# Side-chain changes in a minibinder against a MerR family regulator

The target is a MerR family transcriptional regulator from Cyanobacteriota.

Target sequence: MSFSLSKTVVSPTGDQLYTFEYAASIAETSITVIEVYVKLGIIEPIGDLLHSCEIARIAQIQRLRQDLGLNLVGAAMVLDMAQEIAQLRAQLKAHQSRPEDGAHPRRTDAL

Starting binder sequence: LEELFKGPGNEELIEEMLDYIKEIPRRAGAPESVQRLVARIADRRLRRFRRQQREFEEIEREFRRRQ

Co-folded model of the target and the binder:
Amino acid sequence: MSFSLSKTVVSPTGDQLYTFEYAASIAETSITVIEVYVKLGIIEPIGDLLHSCEIARIAQIQRLRQDLGLNLVGAAMVLDMAQEIAQLRAQLKAHQSRPEDGAHPRRTDAL
Amino acid sequence: LEELFKGPGNEELIEEMLDYIKEIPRRAGAPESVQRLVARIADRRLRRFRRQQREFEEIEREFRRRQ
Repeated sequence: MSFSLSKTVVSPTGDQLYTFEYAASIAETSITVIEVYVKLGIIEPIGDLLHSCEIARIAQIQRLRQDLGLNLVGAAMVLDMAQEIAQLRAQLKAHQSRPEDGAHPRRTDAL
Repeated sequence: LEELFKGPGNEELIEEMLDYIKEIPRRAGAPESVQRLVARIADRRLRRFRRQQREFEEIEREFRRRQ
């Protein structure tokens, strides 16, 4: 059985890319569902393949749909916002070492 | 594929979460310029969500025609 050949491809950058068939198997869904994800722009393929982070994203979206009763678009948005909340909190925490008025961002040019 | 279209409208939840995101820099005491930037990003995401929701409804309509 040649499942490994249909499973992964190594990208020019060394990342493993996966087929829609493999992604569907892992996320317990269908290739047709993954194609809807792509059509909506929720998942960004590389050619006809998916990076592992996109597969994880599909699985997380499917879990949010099931756990919270969200539709596909809503679940994707919630996942994205959770990631942005985490990033924003980390950025704000990095600036909280001193509550000075350092509100002026540096410019590439002094003026 | 039918389960993809199951679910209630989500817009109210999405709006609440975007409002929460706008409050994060306010609660941290960030400058007004940072607060406005975050609000602009949140508003852009809401517009994208609404566009994607309309596209999703079109896909559902097309799927139902096939069934």

All structures and binding effects here are predicted by computation, not measured in experiments.

## 1. Leu13 and Ile59

The starting binder is the first template for comparison. This mutant has phenylalanine in place of Leu13, which grazes target Leu70 and Val78, and tyrosine in place of Ile59, which rests against target Val36, Lys39 and Leu40.

Predicted binding is weaker. Phe13 reaches target Leu68 and Leu70, but Tyr59 loses Leu40, and binder Ile14 loses target Met81. Either ring may be too bulky for its site.

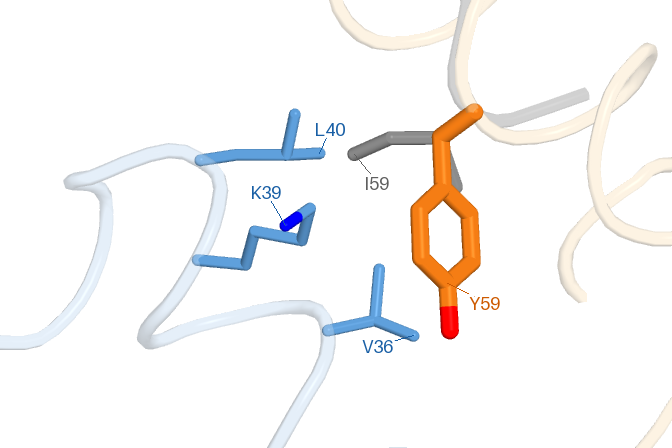
Tyrosine (orange) in place of Ile59 (gray), with target Val36, Lys39 and Leu40 in blue. These views use one predicted model apiece and draw its polar contacts as dashes; the description keeps to bonds found in a majority of the models.

## 2. Met17 and Ala28

In the binder's first helix, tyrosine goes in place of Met17, which touches target Val78 and Met81, and leucine in place of Ala28, which touches target Leu92.

The pair is expected to reduce affinity. Both positions keep their partners, but neighboring contacts rearrange: binder Tyr20 and Ile24 lose target Ile85 and Leu88, respectively. Larger side chains may disturb how the helix sits.

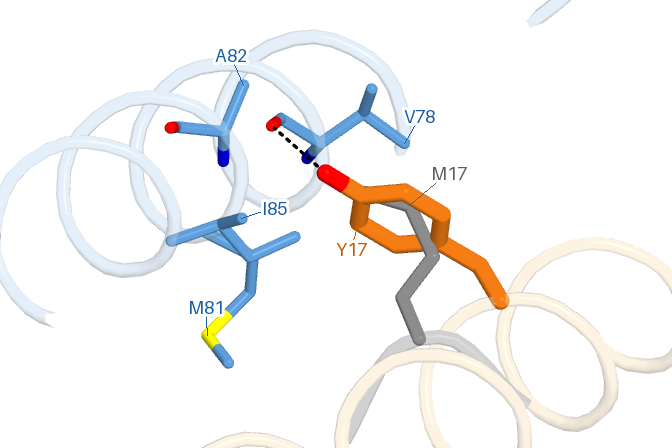
Tyrosine in place of Met17, near target Val78, Met81, Ala82 and Ile85.

## 3. Glu3 and Asn10

The binder's opening loop takes glutamine in place of Glu3, whose backbone hydrogen-bonds to target Arg65, and aspartate in place of Asn10, which lies against target Leu70.

Predicted affinity is about the same, so the template stays. The backbone bond survives. Asp10 keeps target Leu70, adds Gly74 and hydrogen-bonds to Asn71, perhaps only repaying the cost of taking a charge out of water.

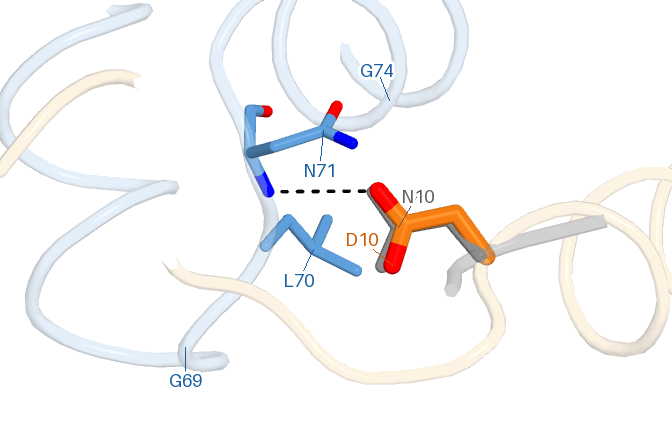
Aspartate in place of Asn10, beside target Gly69, Leu70, Asn71 and Gly74.

## 4. Pro31

Here threonine stands in place of Pro31, a binder loop residue with no lasting target contact.

Predicted binding hardly moves, and the change is dropped. Thr31 only brushes target His104, probably too lightly to matter.

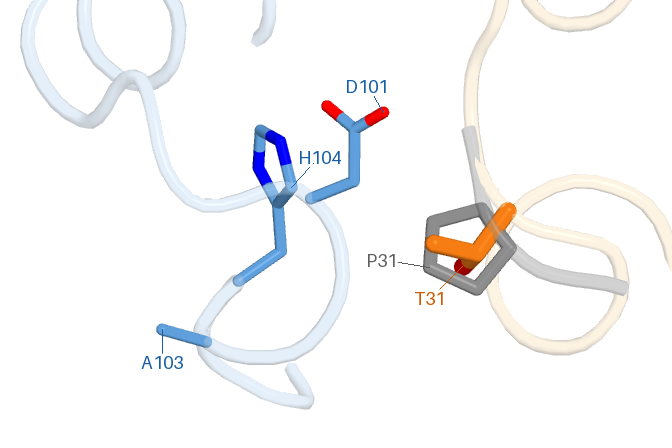
Threonine in place of Pro31, near target Asp101, Ala103 and His104.

## 5. Ile21 and Phe56

This mutant has arginine in place of Ile21, which contacts target Met81 and Ile85, and tyrosine in place of Phe56, a second-helix residue nestled among target Leu40, Asn71, Leu72 and Val73.

By the model, it is less likely to bind. Both positions keep their partners and Arg21 adds a salt bridge to target Glu84, while binder Ile14 loses target Met81. Polar groups may be costly on these largely hydrophobic patches, though neither change is isolated.

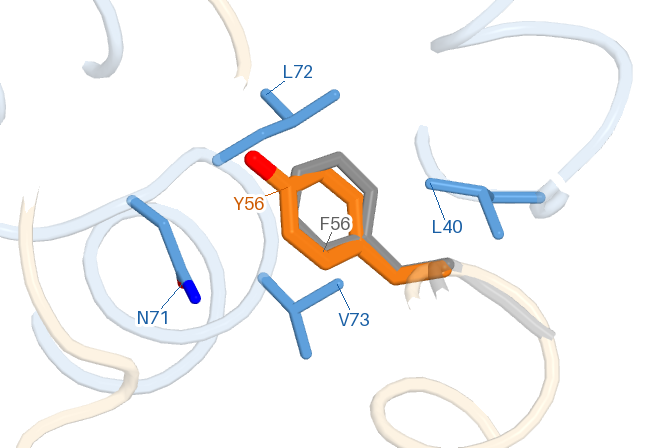
Tyrosine in place of Phe56, among target Leu40, Asn71, Leu72 and Val73.

## 6. Phe56

The only change is tryptophan in place of Phe56, against the same target patch of Leu40, Asn71, Leu72 and Val73.

Predicted affinity is lower. Trp56 gains target Val36 but gives up Asn71, and binder Gln52 loses its hydrogen bond to the backbone of target Leu40. The larger ring probably crowds the site.

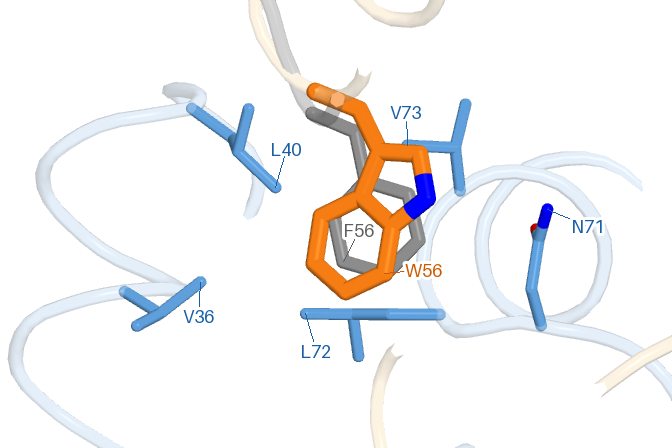
Tryptophan in place of Phe56, with target Val36, Leu40, Asn71, Leu72 and Val73.

## 7. Gly9

The opening loop receives alanine in place of Gly9, which has no persistent contact with the target.

This change is expected to enhance affinity, and the mutant becomes the template. Ala9 lightly touches target Leu70, Asn71 and Gly74, and binder Leu18 gains target Met77. Alanine allows fewer backbone conformations than glycine, so it may steady the loop.

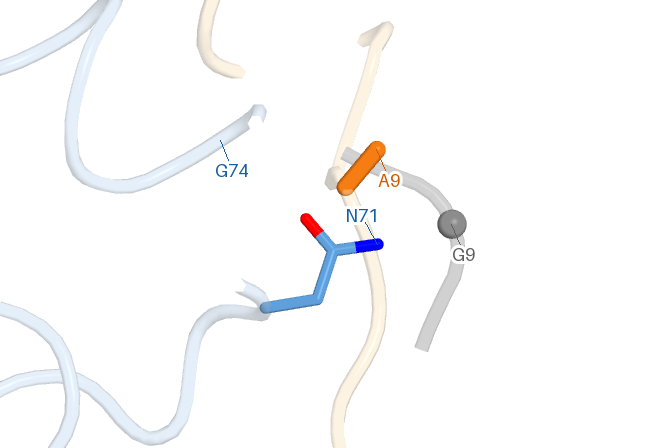
Alanine in place of Gly9, near target Asn71 and Gly74, with the old binder overlaid on the new pose.

## 8. Lys6 and Glu55

Arginine goes in place of Lys6, which skims target Leu70 and Asn71, and isoleucine in place of Glu55, which skims target Lys39 and Leu40.

Predicted binding is similar, and neither is kept. Arg6 remains peripheral, while Ile55 settles against target Leu40, possibly burying too little surface to help.

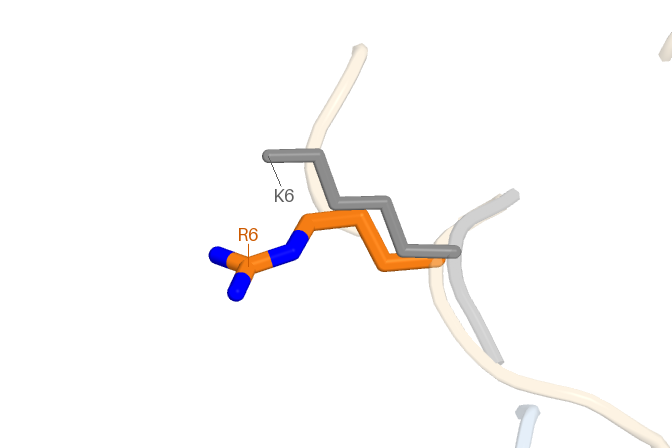
Arginine in place of Lys6, with no target residue near enough to show.

## 9. Lys6 and Ile21

Arginine in place of Lys6, at the fringe of target Leu70 and Asn71, now accompanies valine in place of Ile21, which contacts target Met81 and Ile85.

The template stays, as predicted affinity is essentially unchanged. Arg6 grazes only target Asn71, Val21 keeps only Ile85, and the backbone of binder Ala28 gains a hydrogen bond to target Gln96. Position 21 seems to tolerate a smaller hydrophobic residue.

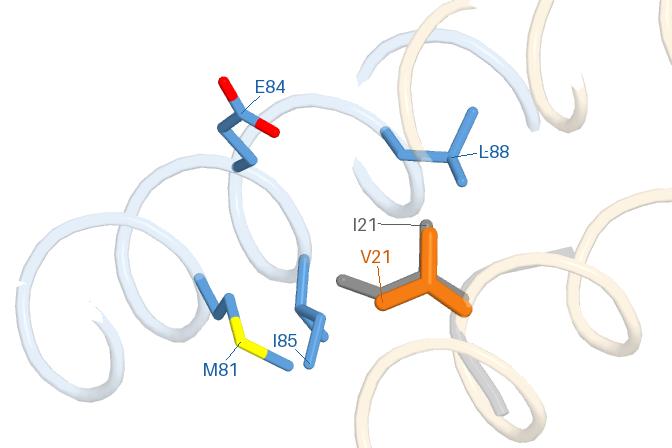
Valine in place of Ile21, facing target Met81, Glu84, Ile85 and Leu88.

## 10. Leu4

This mutant carries glutamate in place of Leu4, a loop residue lying on target Val33, Val36 and Leu72.

Binding is predicted to be weaker. Glu4 forms a salt bridge with target Arg65 and keeps Val33 and Leu72, but loses Val36. The ion pair apparently cannot offset placing a charge on a hydrophobic surface.

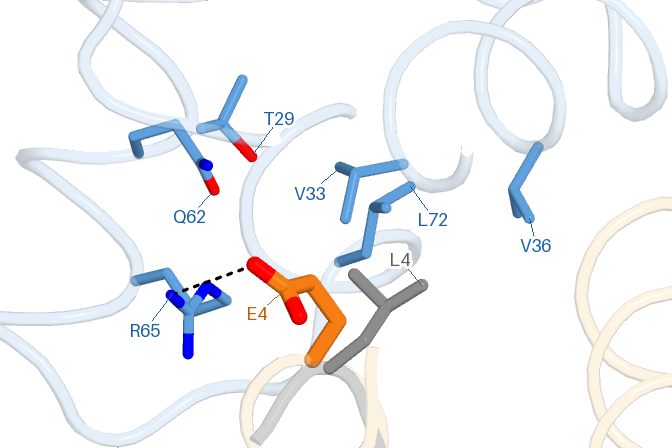
Glutamate in place of Leu4, near target Val33, Val36, Arg65 and Leu72.

## 11. Met17 and Tyr20

Isoleucine goes in place of Met17, which touches target Val78 and Met81, and phenylalanine in place of Tyr20, which touches target Ile85 and hydrogen-bonds to Arg89.

The model finds this mutant about as likely to bind, and it is set aside. Ile17 keeps only target Met81, while Phe20 leans on Ile85 and Arg89 without the hydrogen bond. The tyrosine hydroxyl appears dispensable.

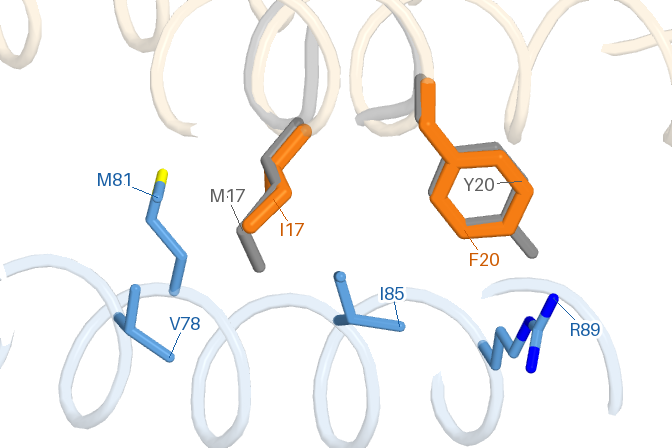
Isoleucine in place of Met17 and phenylalanine in place of Tyr20, with target Val78, Met81, Ile85 and Arg89.

## 12. Arg48 and Gln52

The second helix takes methionine in place of Arg48, which forms a salt bridge with target Asp80, and glutamate in place of Gln52, which touches target Val73 and hydrogen-bonds to the Leu40 backbone.

Predicted affinity is far lower. Met48 makes no stable contact, Glu52 keeps only target Val73, and binder Leu18 loses target Met77. Unlike glutamine, charged glutamate cannot donate a hydrogen bond to a backbone carbonyl. Either lost polar link could account for the drop.

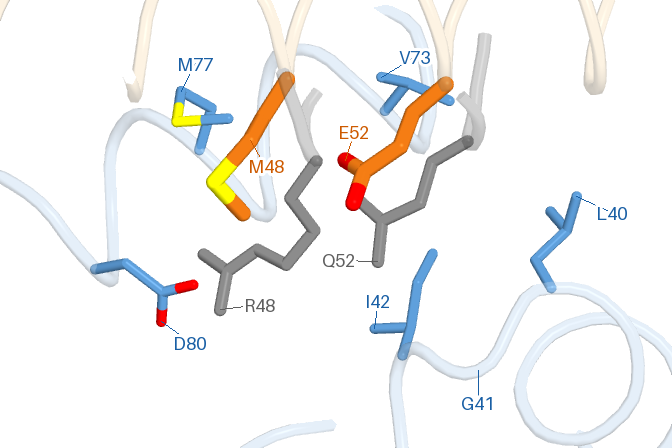
Glutamate in place of Gln52 and methionine in place of Arg48, near target Leu40, Val73, Met77 and Asp80.

## 13. Ile24 and Gln52

Serine stands both in place of Ile24, which contacts target Ile85 and Leu88, and in place of Gln52, the partner of target Val73 and the Leu40 backbone.

Together they are expected to reduce affinity greatly. Ser24 loses its hold on the target, and Ser52 keeps Val73 but not the hydrogen bond. The binder shifts, rearranging contacts along its first helix. Serine is plausibly too short at either site.

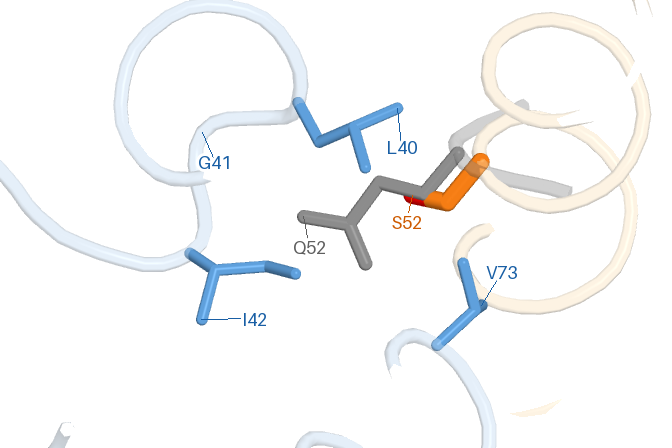
Serine in place of Gln52, with target Leu40, Gly41, Ile42 and Val73.

## 14. Tyr20 and Phe56

This mutant has glutamate in place of Tyr20, the partner of target Ile85 and Arg89, and leucine in place of Phe56, which meets target Leu40, Asn71, Leu72 and Val73.

Predicted binding is comparable, leaving the template as it is. Glu20 keeps target Ile85 and forms a salt bridge with Arg89. Leu56 loses only Leu72, and the opening loop gains backbone hydrogen bonds to target Asn71 and Leu72. Position 56 may not need a ring, although these gains could mask a cost.

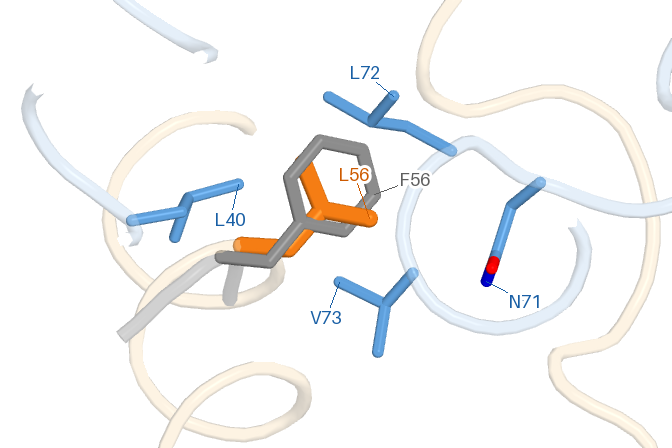
Leucine in place of Phe56, among target Leu40, Asn71, Leu72 and Val73.

## 15. Gly7 and Glu55

Serine goes in place of Gly7, which brushes target Gly69, Leu70 and Asn71, and tyrosine in place of Glu55, which brushes target Lys39 and Leu40.

Predicted affinity stays level, and neither is carried forward. Both make firmer contact, and Ser7 hydrogen-bonds to the backbone of target Gly69. Binder Glu3 loses its bond to target Arg65, so gains and losses may cancel.

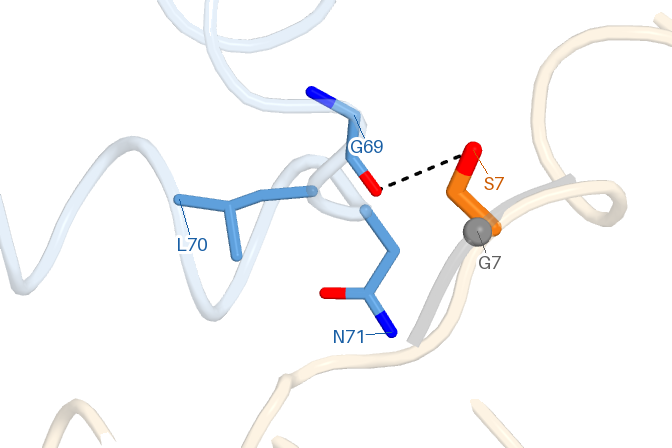
Serine in place of Gly7, beside target Gly69, Leu70 and Asn71.

## 16. Glu12 and Phe63

The changes are proline in place of Glu12, early in the first helix, and tryptophan in place of Phe63, late in the second. Neither original residue steadily touches the target.

Predicted binding is much stronger, making this the new template. Neither new residue engages the target, though binder Ile21 gains target Glu84 and binder Phe56 gains target Val36. These contacts hardly explain so large an effect. Proline may stabilize the start of the helix, but its contribution cannot be separated from tryptophan's.

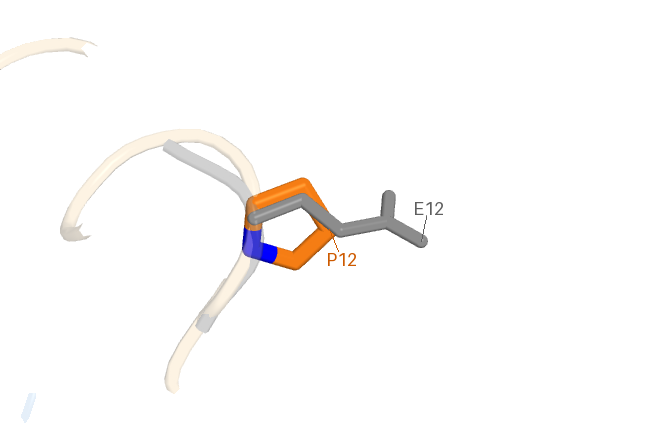
Proline in place of Glu12, with no target residue close enough to draw.

## 17. Glu15 and Ala28

The first helix takes leucine in place of Glu15, which lacks a regular target partner, and glycine in place of Ala28, which touches target Leu92 and, in this template, hydrogen-bonds through its backbone to Gln96.

The mutant is more likely to bind, by the model, and becomes the template. Leu15 makes no lasting contact, and Gly28 keeps the hydrogen bond but loses target Leu92. The contacts do not explain the gain.

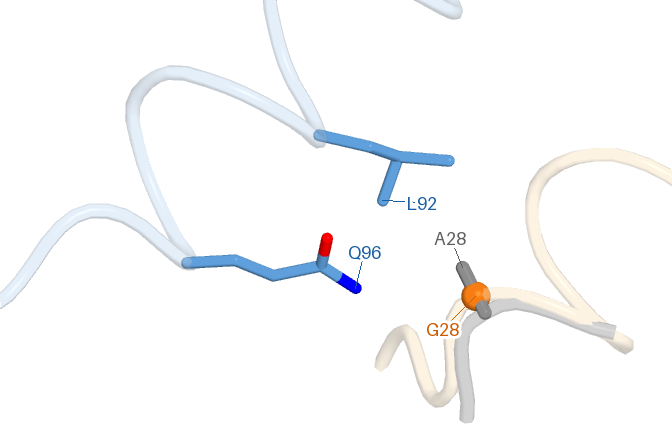
Glycine in place of Ala28, near target Leu92 and Gln96.

## 18. Met17 and Gln52

Asparagine goes in place of Met17, which rests on target Val78 and Met81, and tyrosine in place of Gln52, which engages target Val73 and the Leu40 backbone.

By the model, binding is far less likely. The binder cannot be placed reliably, so new contacts are unknown. Asparagine may be too polar for its patch, and tyrosine may be unable to reproduce glutamine's hydrogen bond.

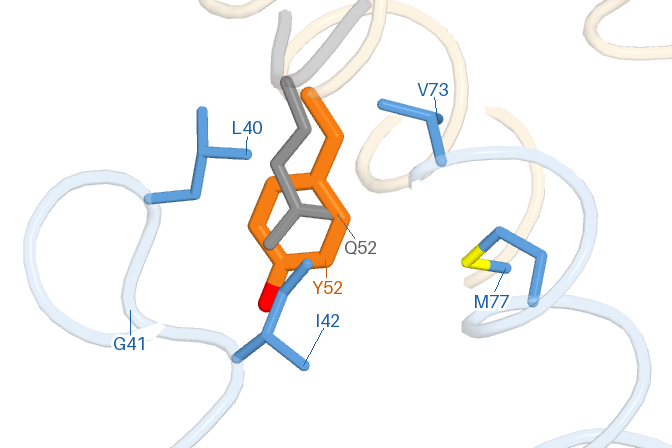
Tyrosine in place of Gln52, with target Leu40, Gly41, Ile42, Val73 and Met77.

## What the predictions favor

The best design is mutant 17, which combines Ala9, Pro12, Leu15, Gly28 and Trp63. Its predicted binding is far stronger than the starting binder's, and its interface is modelled with confidence.

Final binder sequence: LEELFKGPANEPLILEMLDYIKEIPRRGGAPESVQRLVARIADRRLRRFRRQQREFEEIEREWRRRQ

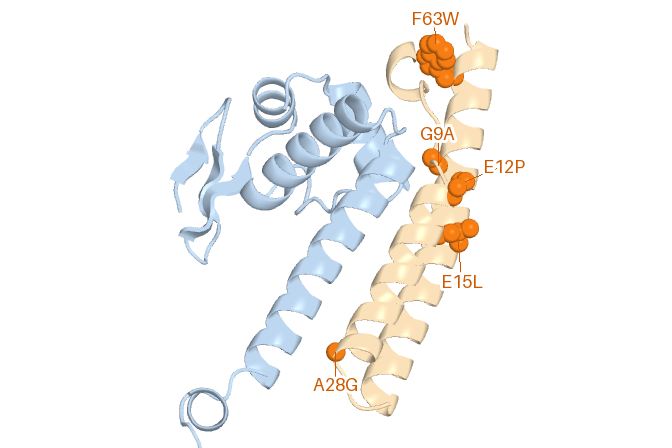
The final complex, with the target pale blue, the binder pale orange and side chains that differ from the start as orange spheres.

The predictions favor a largely hydrophobic binding face. Binder Ile14, Met17, Leu18, Ile21 and Ile24 follow the target helix from Met77 to Leu88. Binder Leu4 covers target Val33, Val36 and Leu72, while binder Phe49, Phe56 and Ile59 cover the region around target Leu40 and Val73. In paired changes, isoleucine at 17, valine at 21 and leucine at 56 are tolerated, as is phenylalanine or glutamate at 20.

They also favor keeping binder Gln52 as a hydrogen-bond donor to the target Leu40 backbone, and binder Arg48 opposite target Asp80. Every mutant lacking Gln52 has far lower predicted affinity, although each carries a second change. The gains come from the margins of the interface or outside it: Ala9, Pro12 with Trp63, and Leu15 with Gly28.

The predictions argue against glutamate at binder position 4 and tryptophan at 56. Less certainly, because the changes are paired, they disfavor tyrosine at 17, 56 or 59, and polar residues at 17, 21 or 24. An added salt bridge or hydrogen bond is not enough to raise predicted affinity here, so well-fitting hydrophobic side chains are best kept.